# Substitutions in a minibinder against a GIY-YIG nuclease family protein

The target was a GIY-YIG nuclease family protein from Gammaproteobacteria.

Target sequence: MWSLYLVRTACDRLYTGITTDVERRFRQHSKGRGAKALRGKGPLTLEFHTPIGDRAQASRVEYRVKQLTRAQKEAVLIRQALPEHCLEPL

Starting binder sequence: SELIEEFRRALDEAPDRIDEAAREGGEEARRAIERNLRAVGRYLDALAELGIPLEESLELVERRAGEVKTPEAAEALRRLVEEKRRRQ

In silico complex, binder last:
Amino acid sequence: MWSLYLVRTACDRLYTGITTDVERRFRQHSKGRGAKALRGKGPLTLEFHTPIGDRAQASRVEYRVKQLTRAQKEAVLIRQALPEHCLEPL
Amino acid sequence: SELIEEFRRALDEAPDRIDEAAREGGEEARRAIERNLRAVGRYLDALAELGIPLEESLELVERRAGEVKTPEAAEALRRLVEEKRRRQ
């Protein structure tokens, strides 16, 4: 089971990722052992996560979420849900 | 549109969370107030990105500052409005 997540940096940027274990991955990021883009950007906040499915499904959703504008990503955080179009099959 | 309505609703509701946190007191409440004030700033920015004049949104926050019950929440909201006006 792959999940999509959003992490907020200390500089108020939103990072999109996928993983099979959100808690473990967020700890890696917080310790500076995760994504390069997040190193030195702490303190980090895990703002959102949701199960998606297999890796292929999660990769498609990740790509679509990365294409959202900042306002659209902030709306995800308010709704605690992804836009329907991000979840559509191929 | 739907996004604008969602951000307006969020902007209208956030002062109540700040007010509630101010009543509770303590270090955890202080952190909650700060988080919610930063969220208000983000909602204002999102509405501006979507084409809503910033001053229109600031007038809403200023009205809500007059409606909350704690002096701490009112002052925090008014300070945020002044800071945003200065940066225009």

All structures and changes in binding described here were computational predictions, not laboratory measurements.

## 1. Positions 6, 39 and 56

The first candidate combined three binder substitutions, E to M at position 6, A to R at position 39 and E to P at position 56, and was predicted to be beneficial. In helix 1, E6 had formed a salt bridge with target R79. M6 gave this up but lay against target A75, I78 and R79, while positions 39 and 56 made no lasting contact before or after. Broader nonpolar packing was a plausible explanation, although the substitutions were not separated here. This candidate became the parent sequence.

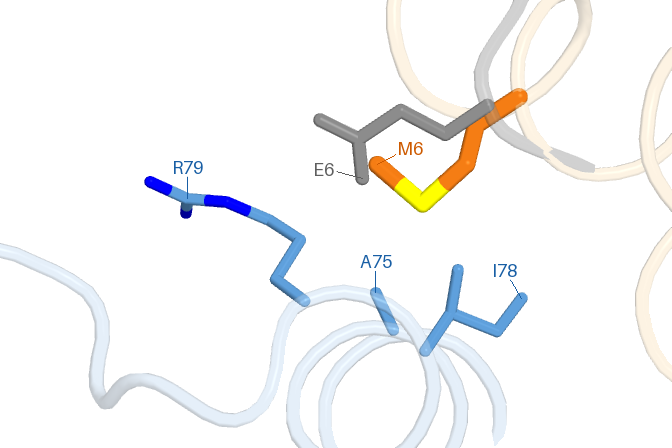
E to M at position 6, with the old side chain in gray, the new one in orange and target A75, I78 and R79 in blue. Dashes in these pictures mark polar contacts in a single prediction; the text counts only contacts that most of the models share.

## 2. Positions 42, 43 and 49

Changing R to E at position 42, Y to I at position 43 and E to M at position 49, all in helix 2, was predicted to be strongly deleterious. Position 42 lost its salt bridges to target D12 and E74, leaving an acid beside E74. Position 43 moved from target I78 to A75, and position 49 lost its packing and backbone hydrogen bond with target A71. The binder also shifted, drawing M6 away from target I78 and R79. No single substitution could be blamed.

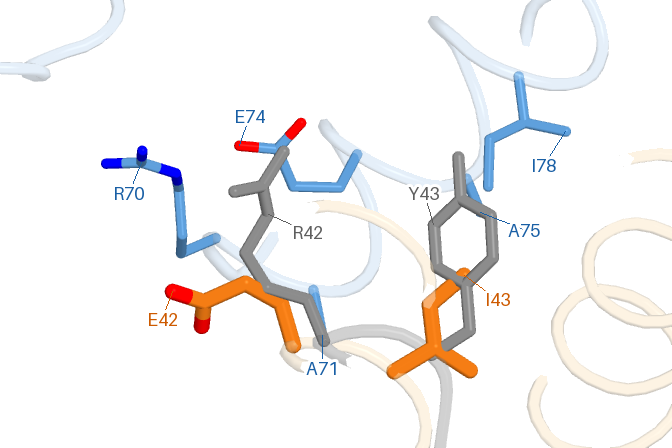
R to E at position 42 and Y to I at position 43 near target R70, A71, E74, A75 and I78, with the old binder superimposed on the new pose.

## 3. Positions 7 and 49

Together, F to W at position 7 and E to S at position 49 were predicted to be severely damaging, and the binder could no longer be placed reliably. F7, in helix 1, had nestled among target A71, E74, A75 and I78. Tryptophan may have been too bulky there, or serine too short to reach the backbone of target A71.

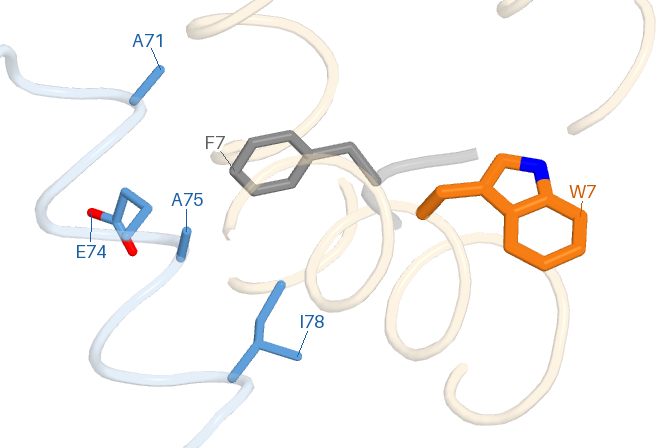
F to W at position 7, overlaid on the parent's pose, with target A71, E74, A75 and I78.

## 4. Positions 49 and 50

The pairing of E to A at position 49 with L to F at position 50 was predicted to be highly deleterious. Both original residues had rested against target A71, and no dependable arrangement emerged without them. Alanine cannot form a side-chain hydrogen bond and phenylalanine needs more room than leucine, so either could have contributed.

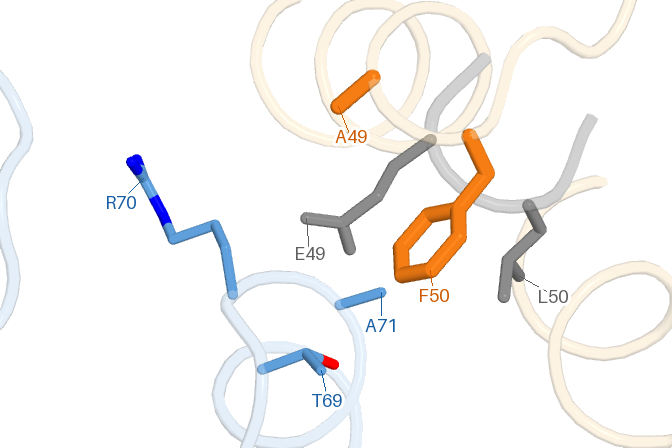
E to A at position 49 and L to F at position 50, overlaid on the parent's pose, with target T69, R70 and A71.

## 5. Positions 7 and 49

A candidate with F to Y at position 7 and E to S at position 49 was predicted to be severely damaging, and its placement was uncertain. Tyrosine adds only a hydroxyl, which might be costly to bury. However, S49 was shared with candidate 3 and could have accounted for both results.

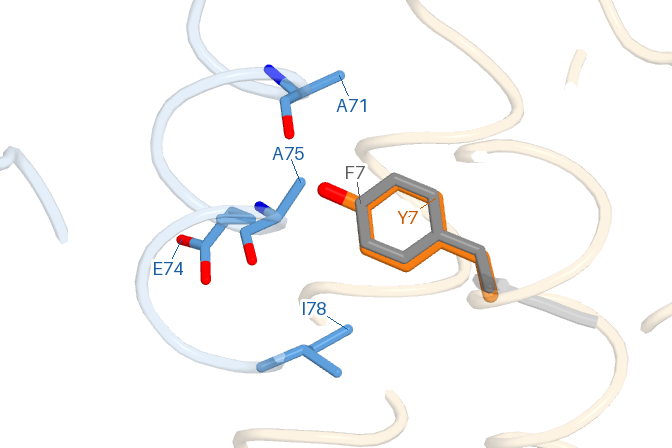
F to Y at position 7, overlaid on the parent's pose, with target A71, E74, A75 and I78.

## 6. Position 3

L to I at position 3, in helix 1, was predicted to be strongly deleterious. L3 had only grazed target Q72 and A75; I3 grazed A75 alone, and the binder shifted. Branching nearer the backbone may have altered how the helix sat, but such light contacts did not explain so large an effect.

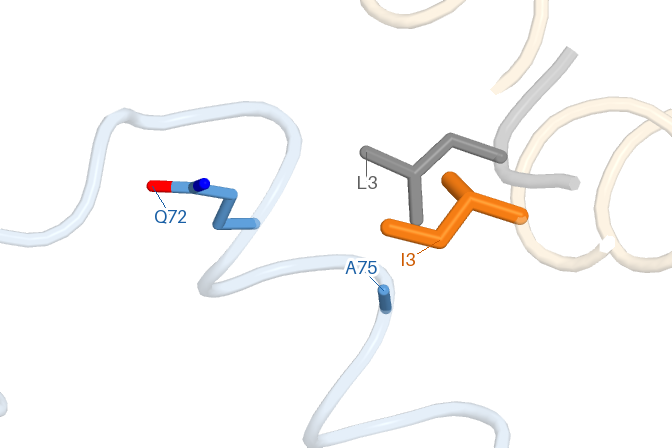
L to I at position 3, with target Q72 and A75.

## 7. Position 7

Substituting F to R at position 7 was predicted to be highly damaging. The binder adopted a different pose, in which R7 formed a salt bridge with target E47, hydrogen-bonded to the backbones of target E47 and L77, and approached the like-charged target R8. These new polar bonds apparently could not replace the fit of the phenyl ring against the target helix.

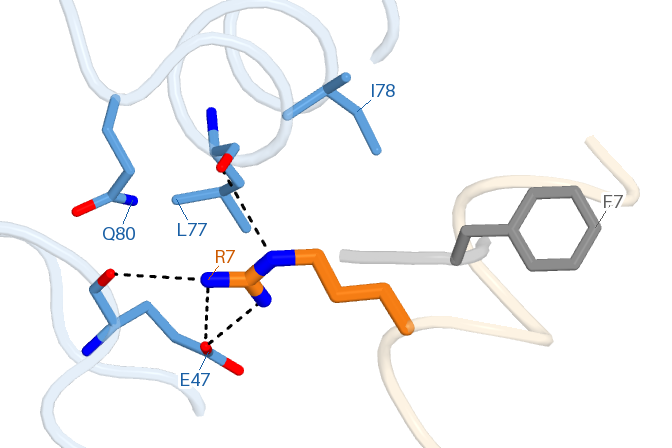
F to R at position 7 near target E47, L77, I78 and Q80, with the old binder superimposed on the new pose.

## 8. Position 8

R to Y at position 8 was predicted to be neutral. Neither side chain at this helix 1 site engaged the target steadily. Binder R42 lost its salt bridge to target E74, which suggested that this pairing was dispensable. The parent sequence was retained.

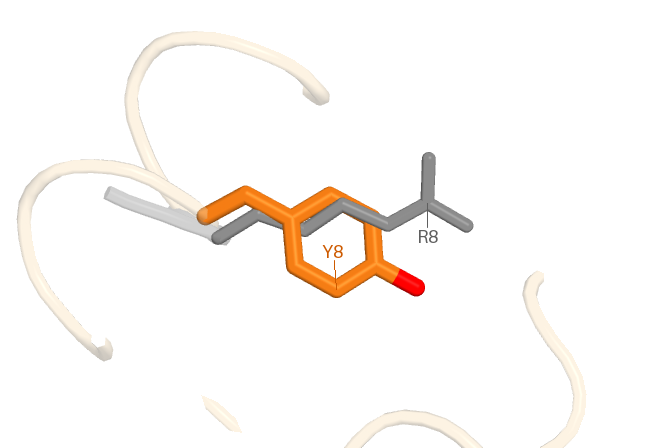
R to Y at binder position 8, with no target residue near enough to draw.

## 9. Position 49

On its own, E to L at position 49 was predicted to be severely deleterious and left no well-defined complex. Leucine offers nonpolar surface but cannot accept a hydrogen bond through its side chain, so the bond from glutamate to the backbone of target A71 probably mattered.

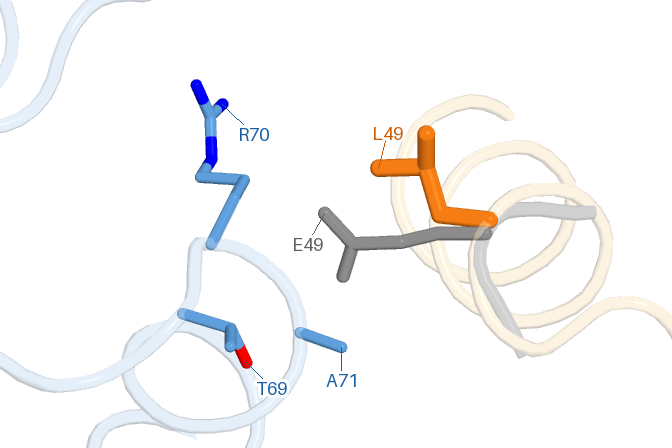
E to L at position 49, with target T69, R70 and A71.

## 10. Position 49

E to W at position 49 was predicted to be very damaging, with the binder's location unresolved. A large aromatic surface served no better than leucine. Backbone NH groups near the start of a helix often lack partners, which may be why a carboxylate suited target A71.

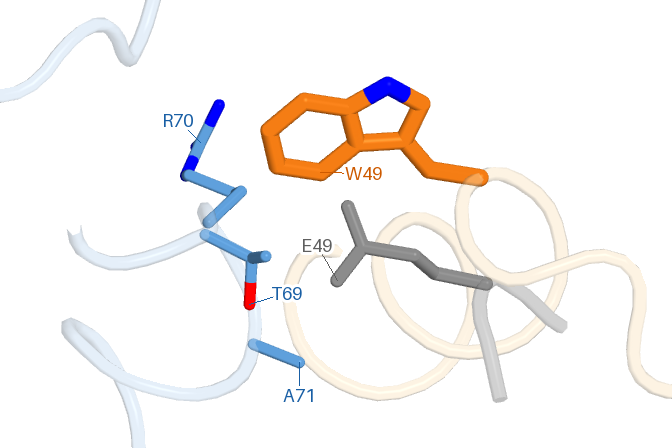
E to W at position 49, overlaid on the parent's pose, with target T69, R70 and A71.

## 11. Position 6

M to I at position 6 was predicted to be advantageous. Isoleucine touched target A75, I78 and R79, as methionine had, while binder R42 lost its salt bridge to target E74 and came near target R70. These contacts did not explain the gain, though the less flexible isoleucine may have fitted more snugly. This candidate became the parent sequence.

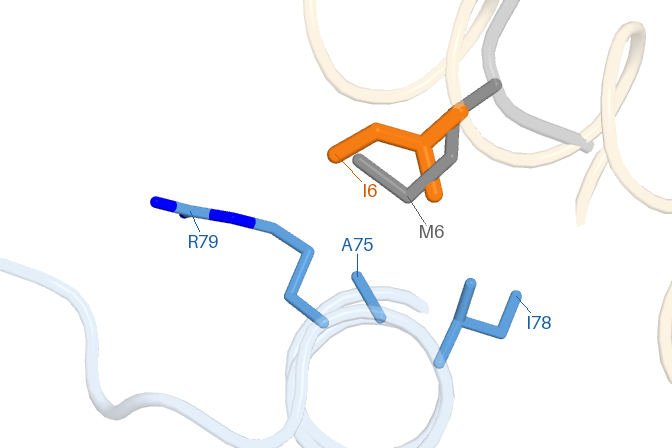
M to I at position 6, with target A75, I78 and R79.

## 12. Position 12

A charge reversal in helix 1, D to R at position 12, was predicted to be tolerated, with no real gain or loss. Neither residue held a contact with the target, and the substitution was not carried forward.

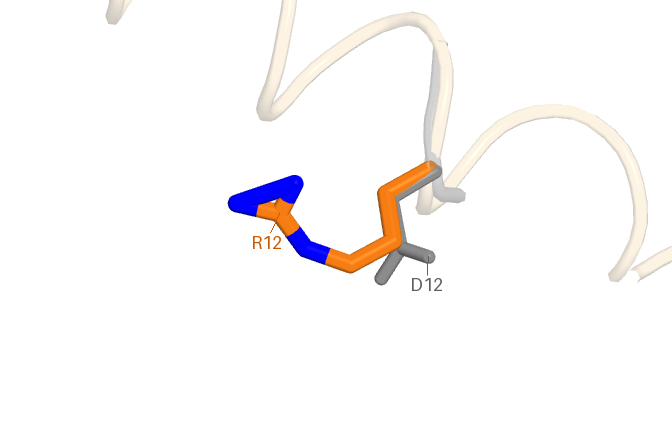
D to R at binder position 12, with no target residue near enough to draw.

## 13. Position 42

R to S at position 42 was predicted to be strongly deleterious. Arginine had lain against target R8 and E74 and formed a salt bridge with target D12, whereas serine offered only a hydrogen bond to D12. The reach and charge of arginine seemed to outweigh any repulsion from target R8 and R70.

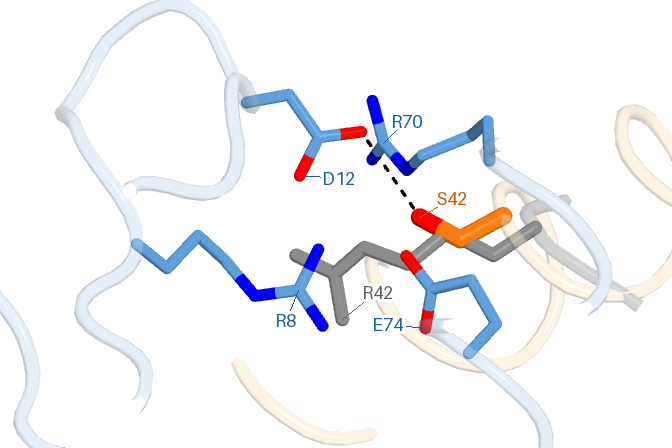
R to S at position 42, with target R8, D12, R70 and E74.

## 14. Position 6

Restoring the starting residue, I to E at position 6, was predicted to be highly damaging. The salt bridge to target R79 returned, but packing against target A75 and I78 disappeared. This isolated change supported the inference that nonpolar contact was worth more here than charge pairing.

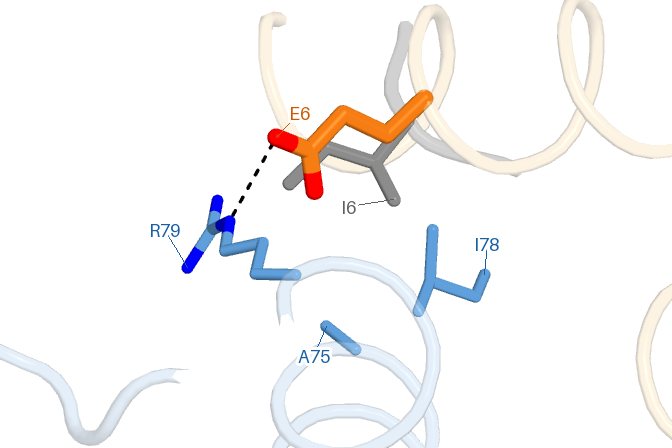
I to E at position 6, with target A75, I78 and R79.

## 15. Positions 6 and 87

Combining I to M at position 6 with R to E at position 87 was predicted to be severely deleterious. M6 kept the same target neighbours, and position 87, in a terminal loop, had no stable partner on the target either way. The direction agreed with candidate 11, but the contacts did not account for the size, and E87 may have contributed.

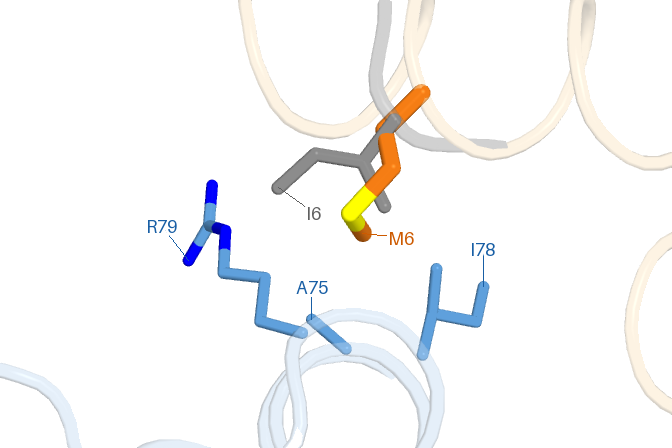
I to M at position 6, with target A75, I78 and R79.

## 16. Positions 55, 67 and 75

E to R at positions 55, 67 and 75 was predicted to be neutral. These sites in helices 3 and 4 made no persistent target contact, which probably explained why so large a change in charge mattered so little. The parent sequence stayed unchanged.

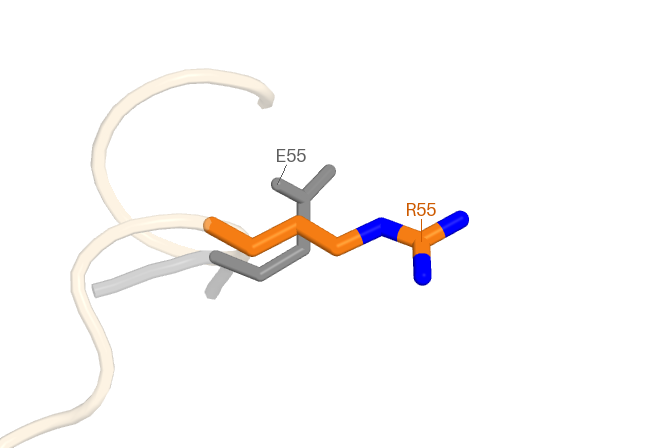
E to R at position 55, with no target residue near enough to draw.

## 17. Positions 15 and 32

P to L at position 15 and A to E at position 32 were jointly predicted to be beneficial, and both were kept. Neither site engaged the target steadily, and binder I6 lost its contact with target A75, so the interface offered no explanation. Removing a proline may have steadied helix 1, but its effect was not separated from that of E32 in helix 2.

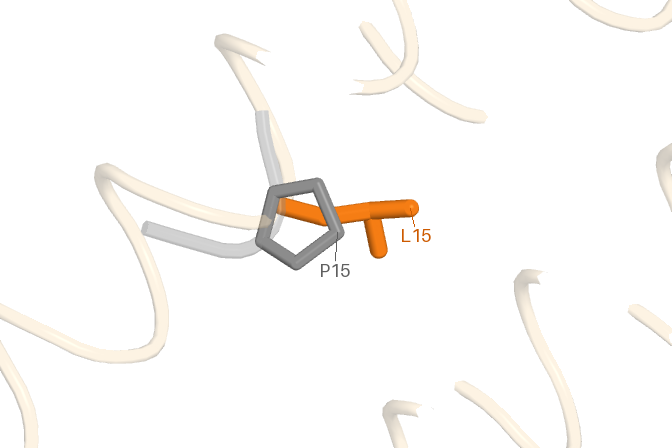
P to L at position 15, with no target residue near enough to draw.

## The final design

Candidate 17 was the best overall and was predicted to bind far better than the starting design. It carried the new residues I6, L15, E32, R39 and P56.

Final sequence: SELIEIFRRALDEALDRIDEAAREGGEEARREIERNLRRVGRYLDALAELGIPLEPSLELVERRAGEVKTPEAAEALRRLVEEKRRRQ

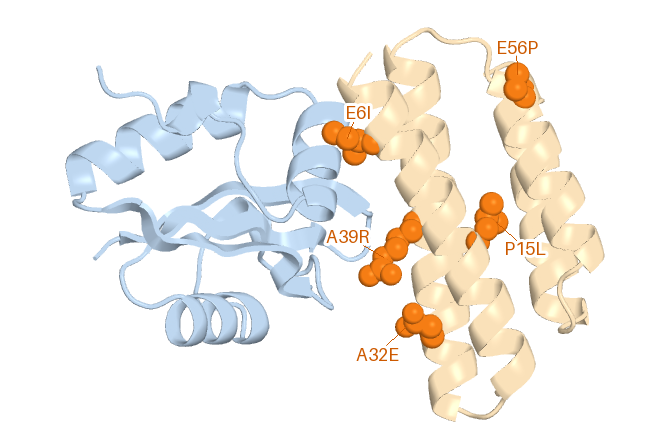
The final complex, with the target in pale blue, the binder in pale orange and side chains that differ from the start as orange spheres.

## What the target wanted from a binder

The predictions favored nonpolar packing along the target helix from A71 to R79. At binder position 6, isoleucine was preferred to methionine and strongly preferred to glutamate. Binder F7 lay among target A71, E74, A75 and I78, supported by binder A10 and Y43 against I78 and by binder A46 and L50 against A71.

Around this patch, the predictions favored two charged residues. Glutamate at binder position 49 hydrogen-bonded to target T69 and the A71 backbone in the final model, and arginine at position 42 paired with target D12. Binder E2 also formed a salt bridge with target R79, although its value was untested.

The predictions argued against charged residues in place of I6 or F7, a short side chain at position 42 and isoleucine at position 3. Every candidate that replaced E49 fared far worse, and larger rings at positions 7 and 50 were tried only alongside that loss, leaving their own effects unknown. Away from the interface, changes in charge were often tolerated.